Shaping a minibinder for bacterial ribosomal protein bS16

This site on bS16, a protein of the small ribosomal subunit, poses a mixed chemical problem. Aromatic rings and other nonpolar groups lie among positively charged arginines and lysines, so a binder must cover oily surface while accommodating charges that prefer water. Every structure here, and every gain, loss or tie, is a computed estimate rather than a measurement.

Target sequence: MERIRLQRFGRCHQPFYAIVVANKKSKRDGKCIERLGYYNPFAAGSEKTINLNIERYQYWFEKGAQPSDKAKYLFKLAKKTLRTENESQ

Starting binder, 68 residues: SAALARRRDRAFDALSDEEMDVMNKVAKENGGRARAARRSAKRLYSSPLLIRVIRLMAMMMGEEVDDD

In silico complex, binder last:
Amino acid sequence: MERIRLQRFGRCHQPFYAIVVANKKSKRDGKCIERLGYYNPFAAGSEKTINLNIERYQYWFEKGAQPSDKAKYLFKLAKKTLRTENESQ
Amino acid sequence: SAALARRRDRAFDALSDEEMDVMNKVAKENGGRARAARRSAKRLYSSPLLIRVIRLMAMMMGEEVDDD
Repeated sequence: MERIRLQRFGRCHQPFYAIVVANKKSKRDGKCIERLGYYNPFAAGSEKTINLNIERYQYWFEKGAQPSDKAKYLFKLAKKTLRTENESQ
Repeated sequence: SAALARRRDRAFDALSDEEMDVMNKVAKENGGRARAARRSAKRLYSSPLLIRVIRLMAMMMGEEVDDD
């Protein structure tokens, strides 16, 4: 069964997480089936803190992929950020 | 090194949604500068929630942190 989780990458001083779909047996930082987006907790300037493909996340979730607690949080965050961007125009 | 990375990952995974919200807010207010955010929060905040969040931010940025 597939899982939706975060995969850390980037340098030690630049924490950066990919939001990925991976097989349950895959190593945490191993190969993934699909990248859904990213999370940059220390985004600066014009950088985005979160970028998530909402449609692909929902697709895998409906297929039975199990999101981690952090993936669930970031899904909620991404929906809020997308709504804000639409309103800011 | 590897042990620190595993502690950081476990601490990040353990954050609640509230702690994640605080971390993102503090990082944004300090332009992504964890060291500045730690100094500011330490002076103004004494909440155990904020202490845990600031400690994790330092570990994520590779700054020195007291063990436990």

Every edit is to the binder. Each step begins from the best design so far, called the reference, and is compared with it.

Q: Step 1 makes Val22Arg in helix 2, where the valine has no lasting target contact. Is the variant affinity-enhancing, affinity-reducing or neutral?

A: Neutral, by prediction. The arginine does not engage the target either, and the reference stays.

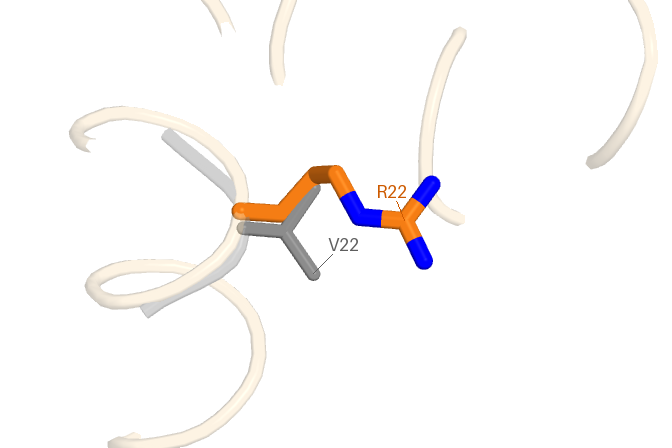
Val22Arg, with the old side chain gray and the new one orange; target residues, blue in close-ups, are too distant to appear. Dashes in these pictures mark polar contacts in a single prediction; the text follows the consensus of the predictions, so the two can differ.

Q: Step 2 makes Asp9Phe in helix 1, where the aspartate grazes target Arg28. What is the predicted effect on binding?

A: Neutral. The ring rests against target Leu6, Tyr17 and Arg28, but binder Asn24 loses its packing with target Tyr39, and binder Met60 with target Pro41. Gains and losses may cancel, and the edit is not kept.

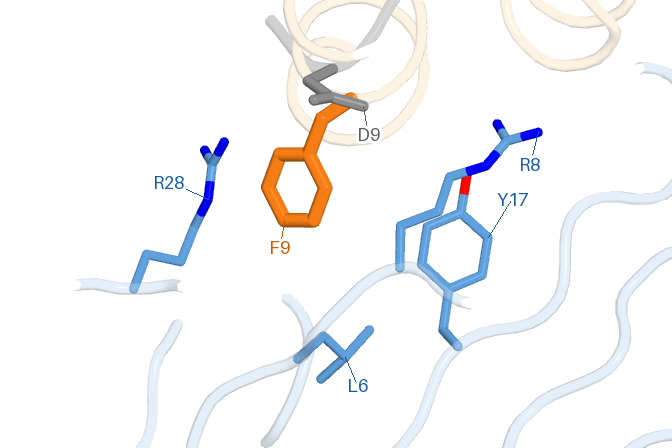
Asp9Phe beside target Leu6, Arg8, Tyr17 and Arg28.

Q: Step 3 makes Arg8Leu in helix 1, where the arginine lies against the target's own Arg8. Does this strengthen the binder's hold?

A: Yes, predicted binding strengthens. The leucine only brushes target Pro15 and Tyr17, so the likely benefit is relief from repulsion between two positive charges. In helix 4, binder Ile54 gains contact with target Phe42 and binder Met57 with target Pro41, while binder Met60 leaves both. This becomes the reference.

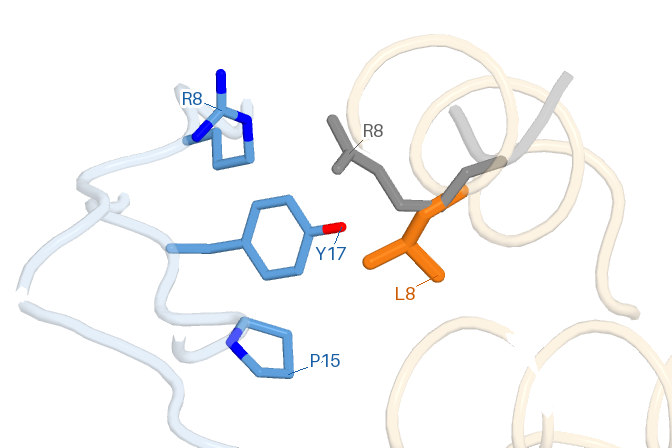
Arg8Leu near target Arg8, Pro15 and Tyr17.

Q: Step 4 combines Phe12Val, Asp17Glu, Met20Phe and Gly32Ala. Phe12, in helix 1, contacts target Leu6, Tyr17, Tyr39 and Lys70. In helix 2, Asp17 meets target Tyr73, and Met20 meets target Tyr39, Lys70 and Tyr73. Loop residue Gly32 skims target Phe42 and Ala43. Do the edits hurt binding?

A: Yes, predicted binding suffers badly, and the binder cannot be placed reliably. Shrinking one central side chain while enlarging another may spoil the fit, though no single edit can be blamed. The reference stays.

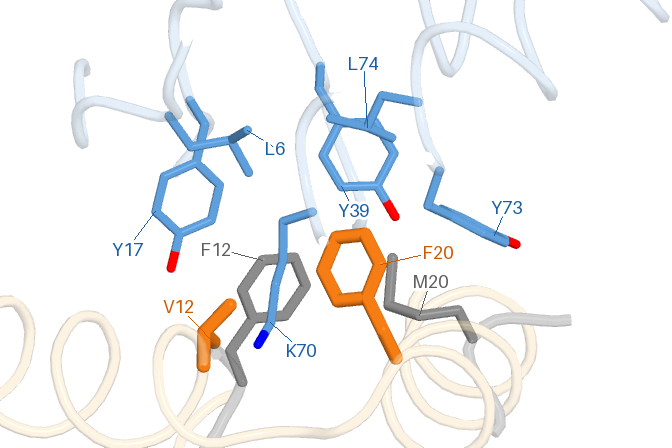
Met20Phe and Phe12Val among target Leu6, Tyr17, Tyr39, Lys70 and Tyr73.

Q: Step 5 combines Phe12Ile, Asp21Val, Ala34Phe and Met60Gln. Phe12 sits as before, and Asp21 in helix 2 hydrogen-bonds to target Tyr73. Ala34 in helix 3 touches target Phe42, and Met60 touches target Pro15. What happens to affinity?

A: Predicted affinity falls steeply, leaving no trustworthy arrangement to inspect. A lost side-chain hydrogen bond, poorer nonpolar packing or crowding at target Phe42 could each contribute. The edits are dropped.

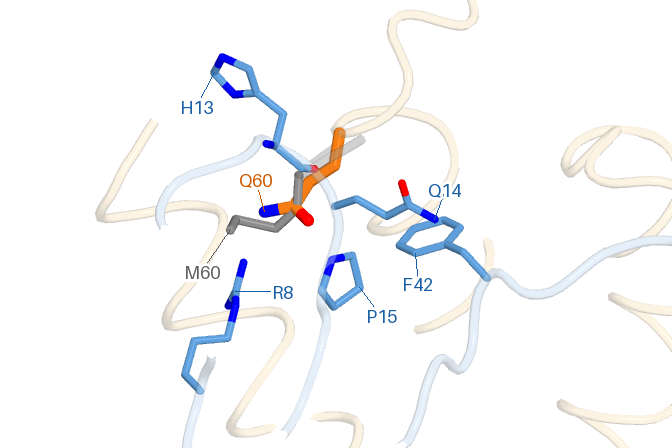
Met60Gln near target His13, Gln14, Pro15 and Phe42.

Q: Step 6 repeats Val22Arg, now with Leu8 in the binder. The valine still has no regular target partner. In what direction, if any, does binding move?

A: Upward, in the prediction. Arg22 also lacks a partner, so contacts do not explain the gain, and the earlier tie cautions against generalizing. This becomes the reference.

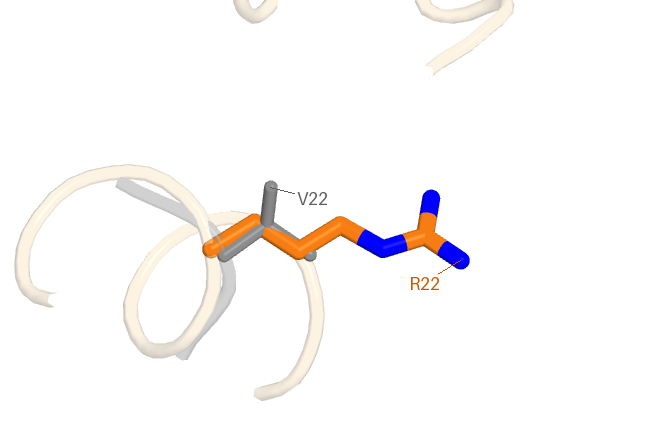
Val22Arg, with no target residue near enough to draw.

Q: Step 7 makes Leu8Val, where the leucine lightly touches target Pro15 and Tyr17. Does this enhance affinity, reduce it or count as neutral?

A: It is computed to be neutral. Valine brushes only target Tyr17. Binder Asp9 trades a salt bridge with target Arg28 for a hydrogen bond to target Tyr17, and binder Ala37 leaves target Phe42. Either uncharged side chain presumably avoids the original repulsion. Leu8 stays.

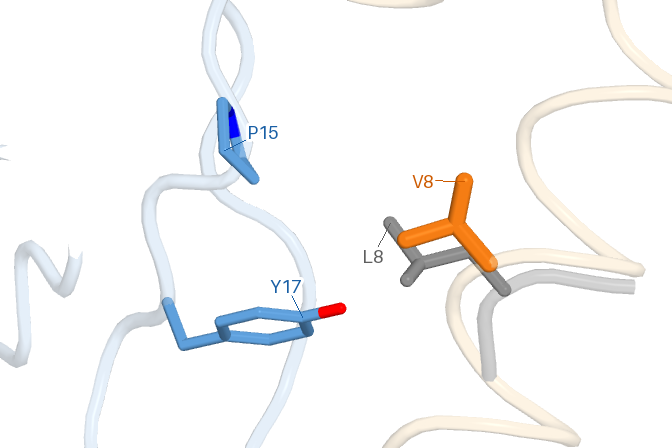
Leu8Val beside target Pro15 and Tyr17.

Q: Step 8 makes Glu64Ala at a loop position with no persistent target contact. What is the expected effect on binding?

A: Neutral. Alanine also stays off the interface, which probably explains the tie. The reference is unchanged.

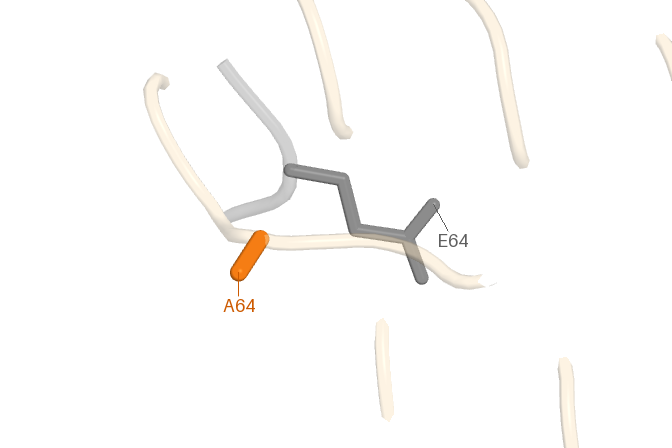
Glu64Ala, with no target residue in drawing range.

Q: Step 9 combines Asp9Leu, Met20Trp, Ala34Arg and Ile54Leu. Asp9 now forms salt bridges with target Arg8 and Arg28, close to the like charge of target Asp29. Met20 lies against target Tyr39, Lys70 and Tyr73, while Ala34 and Ile54 touch target Phe42. Does the hold strengthen?

A: No, predicted binding gets far weaker, with no dependable placement. Tryptophan and arginine may be too bulky here, and leucine cannot form salt bridges, but these effects cannot be separated. Nothing is kept.

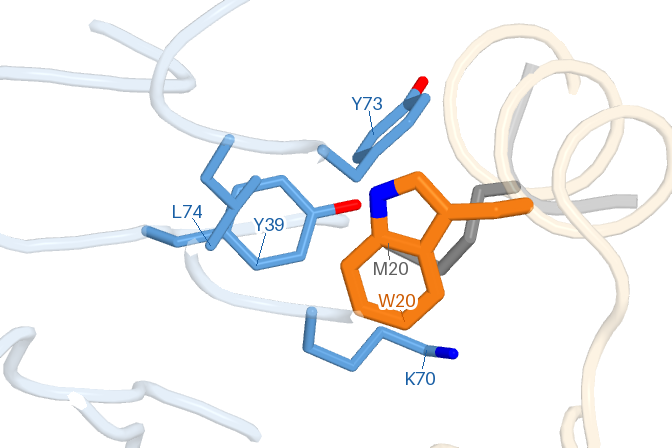
Met20Trp laid onto the reference's pose, with target Tyr39, Lys70, Tyr73 and Leu74.

Q: Step 10 combines Ala2Ser, Asp9Phe, Asp17Glu and Arg38Tyr. Asp9 pairs with target Arg8 and Arg28. Asp17 touches target Tyr73 and forms a salt bridge with target Lys76. Ala2 in helix 1 and Arg38 in helix 3 lack stable target contacts. Does this hurt binding?

A: No, it is predicted to help. Phe9 spreads across target Leu6, Arg8, Tyr17 and Arg28, Glu17 keeps the aspartate's partners, and Ser2 and Tyr38 remain unengaged. Binder Met60 gains target His13, while binder Ala5 and Ile54 lose packing. A ring suits both nonpolar groups and flat arginine faces, so Phe9 plausibly contributes, although alone it only ties in step 2. All four edits enter the reference.

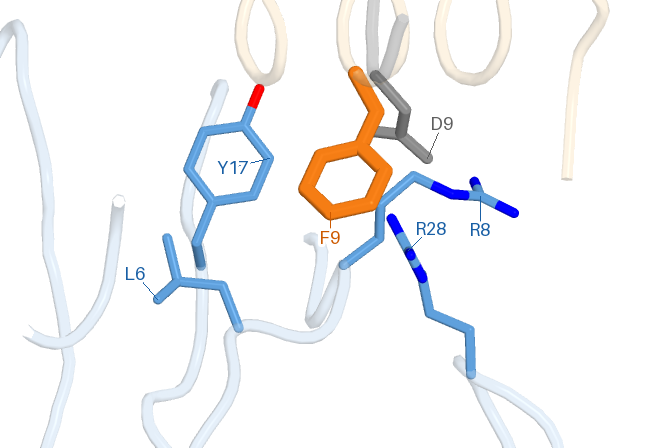
Asp9Phe among target Leu6, Arg8, Tyr17 and Arg28.

Q: Step 11 combines Ser2Ala, Phe9Asp, Phe12Met and Glu17Asp. Ser2, Phe9 and Glu17 sit as just described, and Phe12 still reaches target Leu6, Tyr17, Tyr39 and Lys70. What happens to affinity?

A: Modelled affinity falls. Asp9 regains a salt bridge with target Arg8 but gives up target Leu6 and Tyr17, and Met12 touches only target Tyr17. The bridge to target Lys76 disappears, as does binder Asp13's backbone hydrogen bond to target Lys70. Removing both rings may leave too little packing along helix 1. The reference stands.

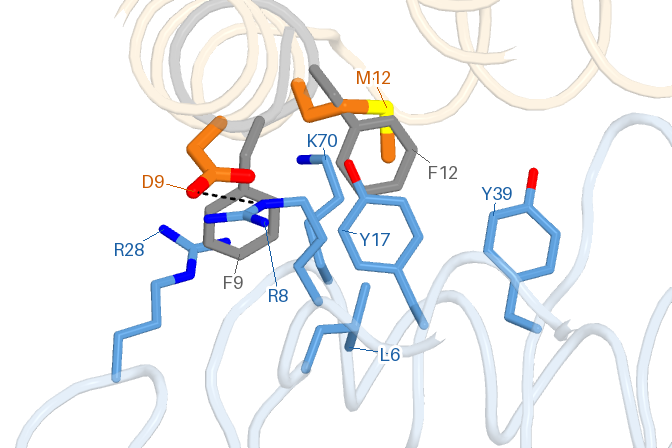
Phe9Asp and Phe12Met with target Leu6, Arg8, Tyr17, Arg28, Tyr39 and Lys70.

Q: Step 12 combines Phe9Tyr, Leu15Tyr, Glu17Lys and Met20Gln. Phe9 and Met20 occupy their usual patches, loop residue Leu15 makes a backbone hydrogen bond to target Lys70, and Glu17 pairs with target Lys76. Which way, if any, does binding move?

A: Sharply downward, by prediction, and the bound position is uncertain. The new lysine may repel target Lys76, and glutamine may be too polar to replace methionine, but neither is tested alone. The edits are discarded.

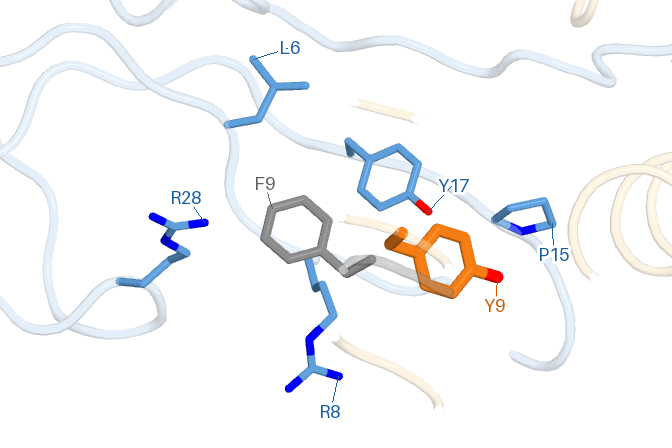
Phe9Tyr laid onto the reference's pose, near target Leu6, Arg8, Pro15, Tyr17 and Arg28.

Q: Step 13 combines Phe12Met, Ser16Pro, Glu17Asp and Glu19Asp. Phe12 spans target Leu6, Tyr17, Tyr39 and Lys70, and Glu17 meets target Tyr73 and Lys76. Ser16 in the loop and Glu19 in helix 2 have no lasting target contact. Is the variant affinity-enhancing, affinity-reducing or neutral?

A: Affinity-enhancing, as modelled. Met12 touches only target Tyr17, Asp17 keeps both partners, and Pro16 and Asp19 gain none, so contacts do not account for the rise. Proline may steady the start of helix 2. Step 11 shares Phe12Met and Glu17Asp, which hints that losing binder Phe9 matters there. All four edits are carried forward.

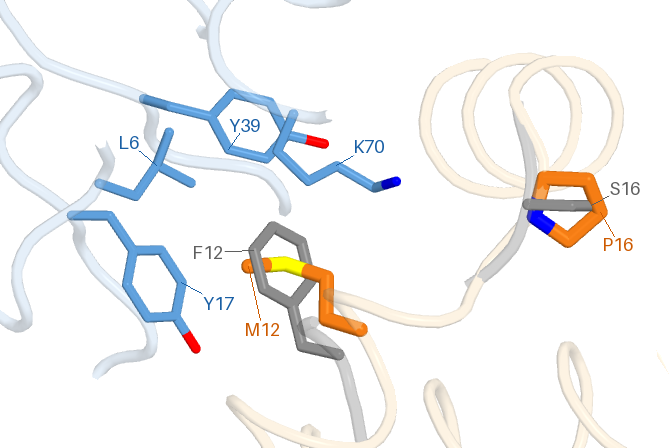
Phe12Met and Ser16Pro with target Leu6, Tyr17, Tyr39 and Lys70.

Q: Step 14 makes Gly31Phe in a loop, where the glycine skims target Ala43 and Ala44. What is the predicted effect on binding?

A: Negative. The ring merely grazes target Ala44. Binder Ile54 regains target Phe42, but binder Asp17 loses target Lys76 and binder Met60 loses target Gln14. The turn may need glycine's backbone freedom. Gly31 stays.

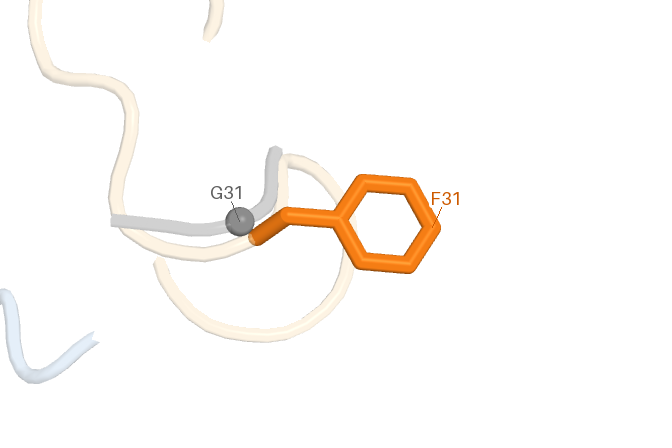
Gly31Phe, with no target residue close enough to show.

Q: Step 15 makes Ala5Leu in helix 1, where the alanine just reaches target Arg8. Does this strengthen the hold?

A: No, computed binding gets much weaker. Binder Leu5 and Phe9 now meet target Pro15, binder Met12 reaches target Pro41, and binder Asp13 pairs with target Arg8. Lost are Phe9's contact with target Leu6, Asp13's bond to target Lys70 and the bridge to target Lys76. The larger side chain seems to shift the helix out of place. Ala5 stays.

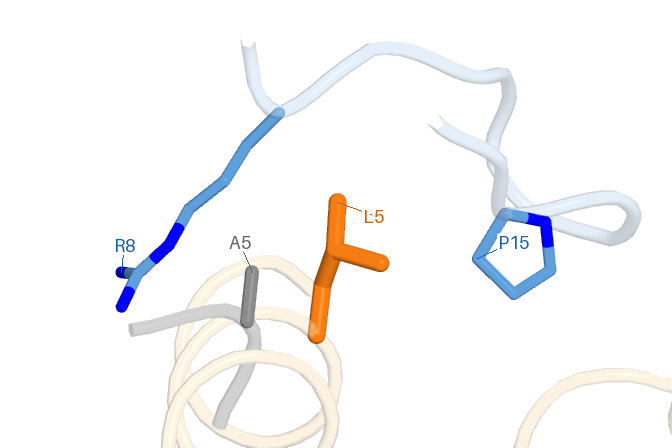
Ala5Leu near target Arg8 and Pro15.

Q: Step 16 combines Arg6Gln, Met20Asp, Asn24Val and Ala27Leu. Arg6 in helix 1 brushes target Arg28. In helix 2, Met20 rests on target Tyr39, Lys70 and Tyr73, Asn24 hydrogen-bonds to both tyrosines, and Ala27 touches target Phe42. Do the edits hurt binding?

A: Yes, severely in the prediction, and no convincing complex emerges. Burying a charge, removing hydrogen bonds and crowding target Phe42 are all possible causes. The reference stays.

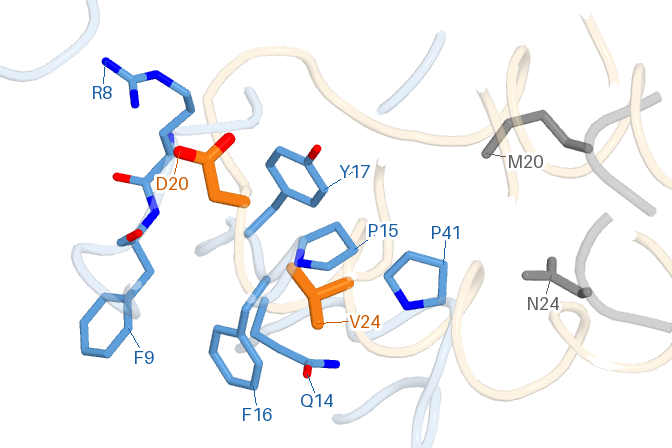
Met20Asp and Asn24Val laid onto the reference's pose, with target residues including Arg8, Pro15, Tyr17 and Pro41.

The best design comes from step 13 and is predicted to bind far better than the start. It carries Ala2Ser, Arg8Leu, Asp9Phe, Phe12Met, Ser16Pro, Glu19Asp, Val22Arg and Arg38Tyr.

Final sequence: SSALARRLFRAMDALPDEDMDRMNKVAKENGGRARAAYRSAKRLYSSPLLIRVIRLMAMMMGEEVDDD

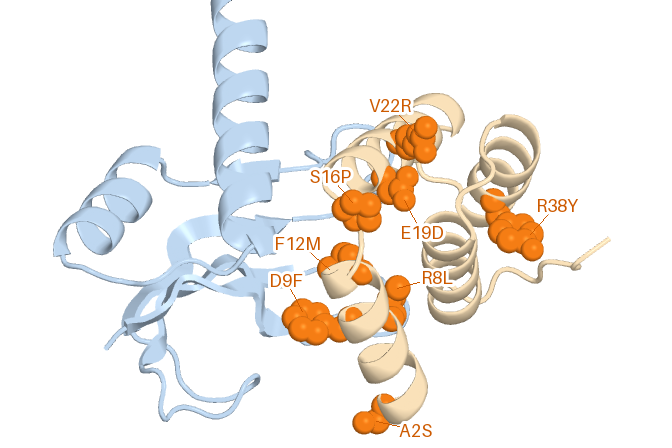
The final complex, with the target pale blue, the binder pale orange and side chains that differ from the start as orange spheres.

On binder helix 1, the predictions favor an uncharged leucine or valine at position 8, near target Arg8. In combination with other edits, they favor Phe9 over target Leu6, Arg8, Tyr17 and Arg28, and with that ring present, position 12 accepts phenylalanine or methionine.

The favored designs keep backbone hydrogen bonds from binder positions 13 and 15 to target Lys70, an acid at 17 facing target Lys76, and nonpolar Met20 with hydrogen-bonding Asp21 and Asn24 around target Tyr39 and Tyr73. Small binder alanines at 27, 34 and 37 meet target Phe42, and methionines at 57, 60 and 61 cover target Pro15 and its surroundings.

The predictions disfavor arginine at binder position 8 and added bulk at 5 or 31. Every variant that replaces binder Met20, Asp21, Asn24 or Ala34 also fares far worse, though always alongside other edits, so these are prudent to preserve rather than individually shown to be essential.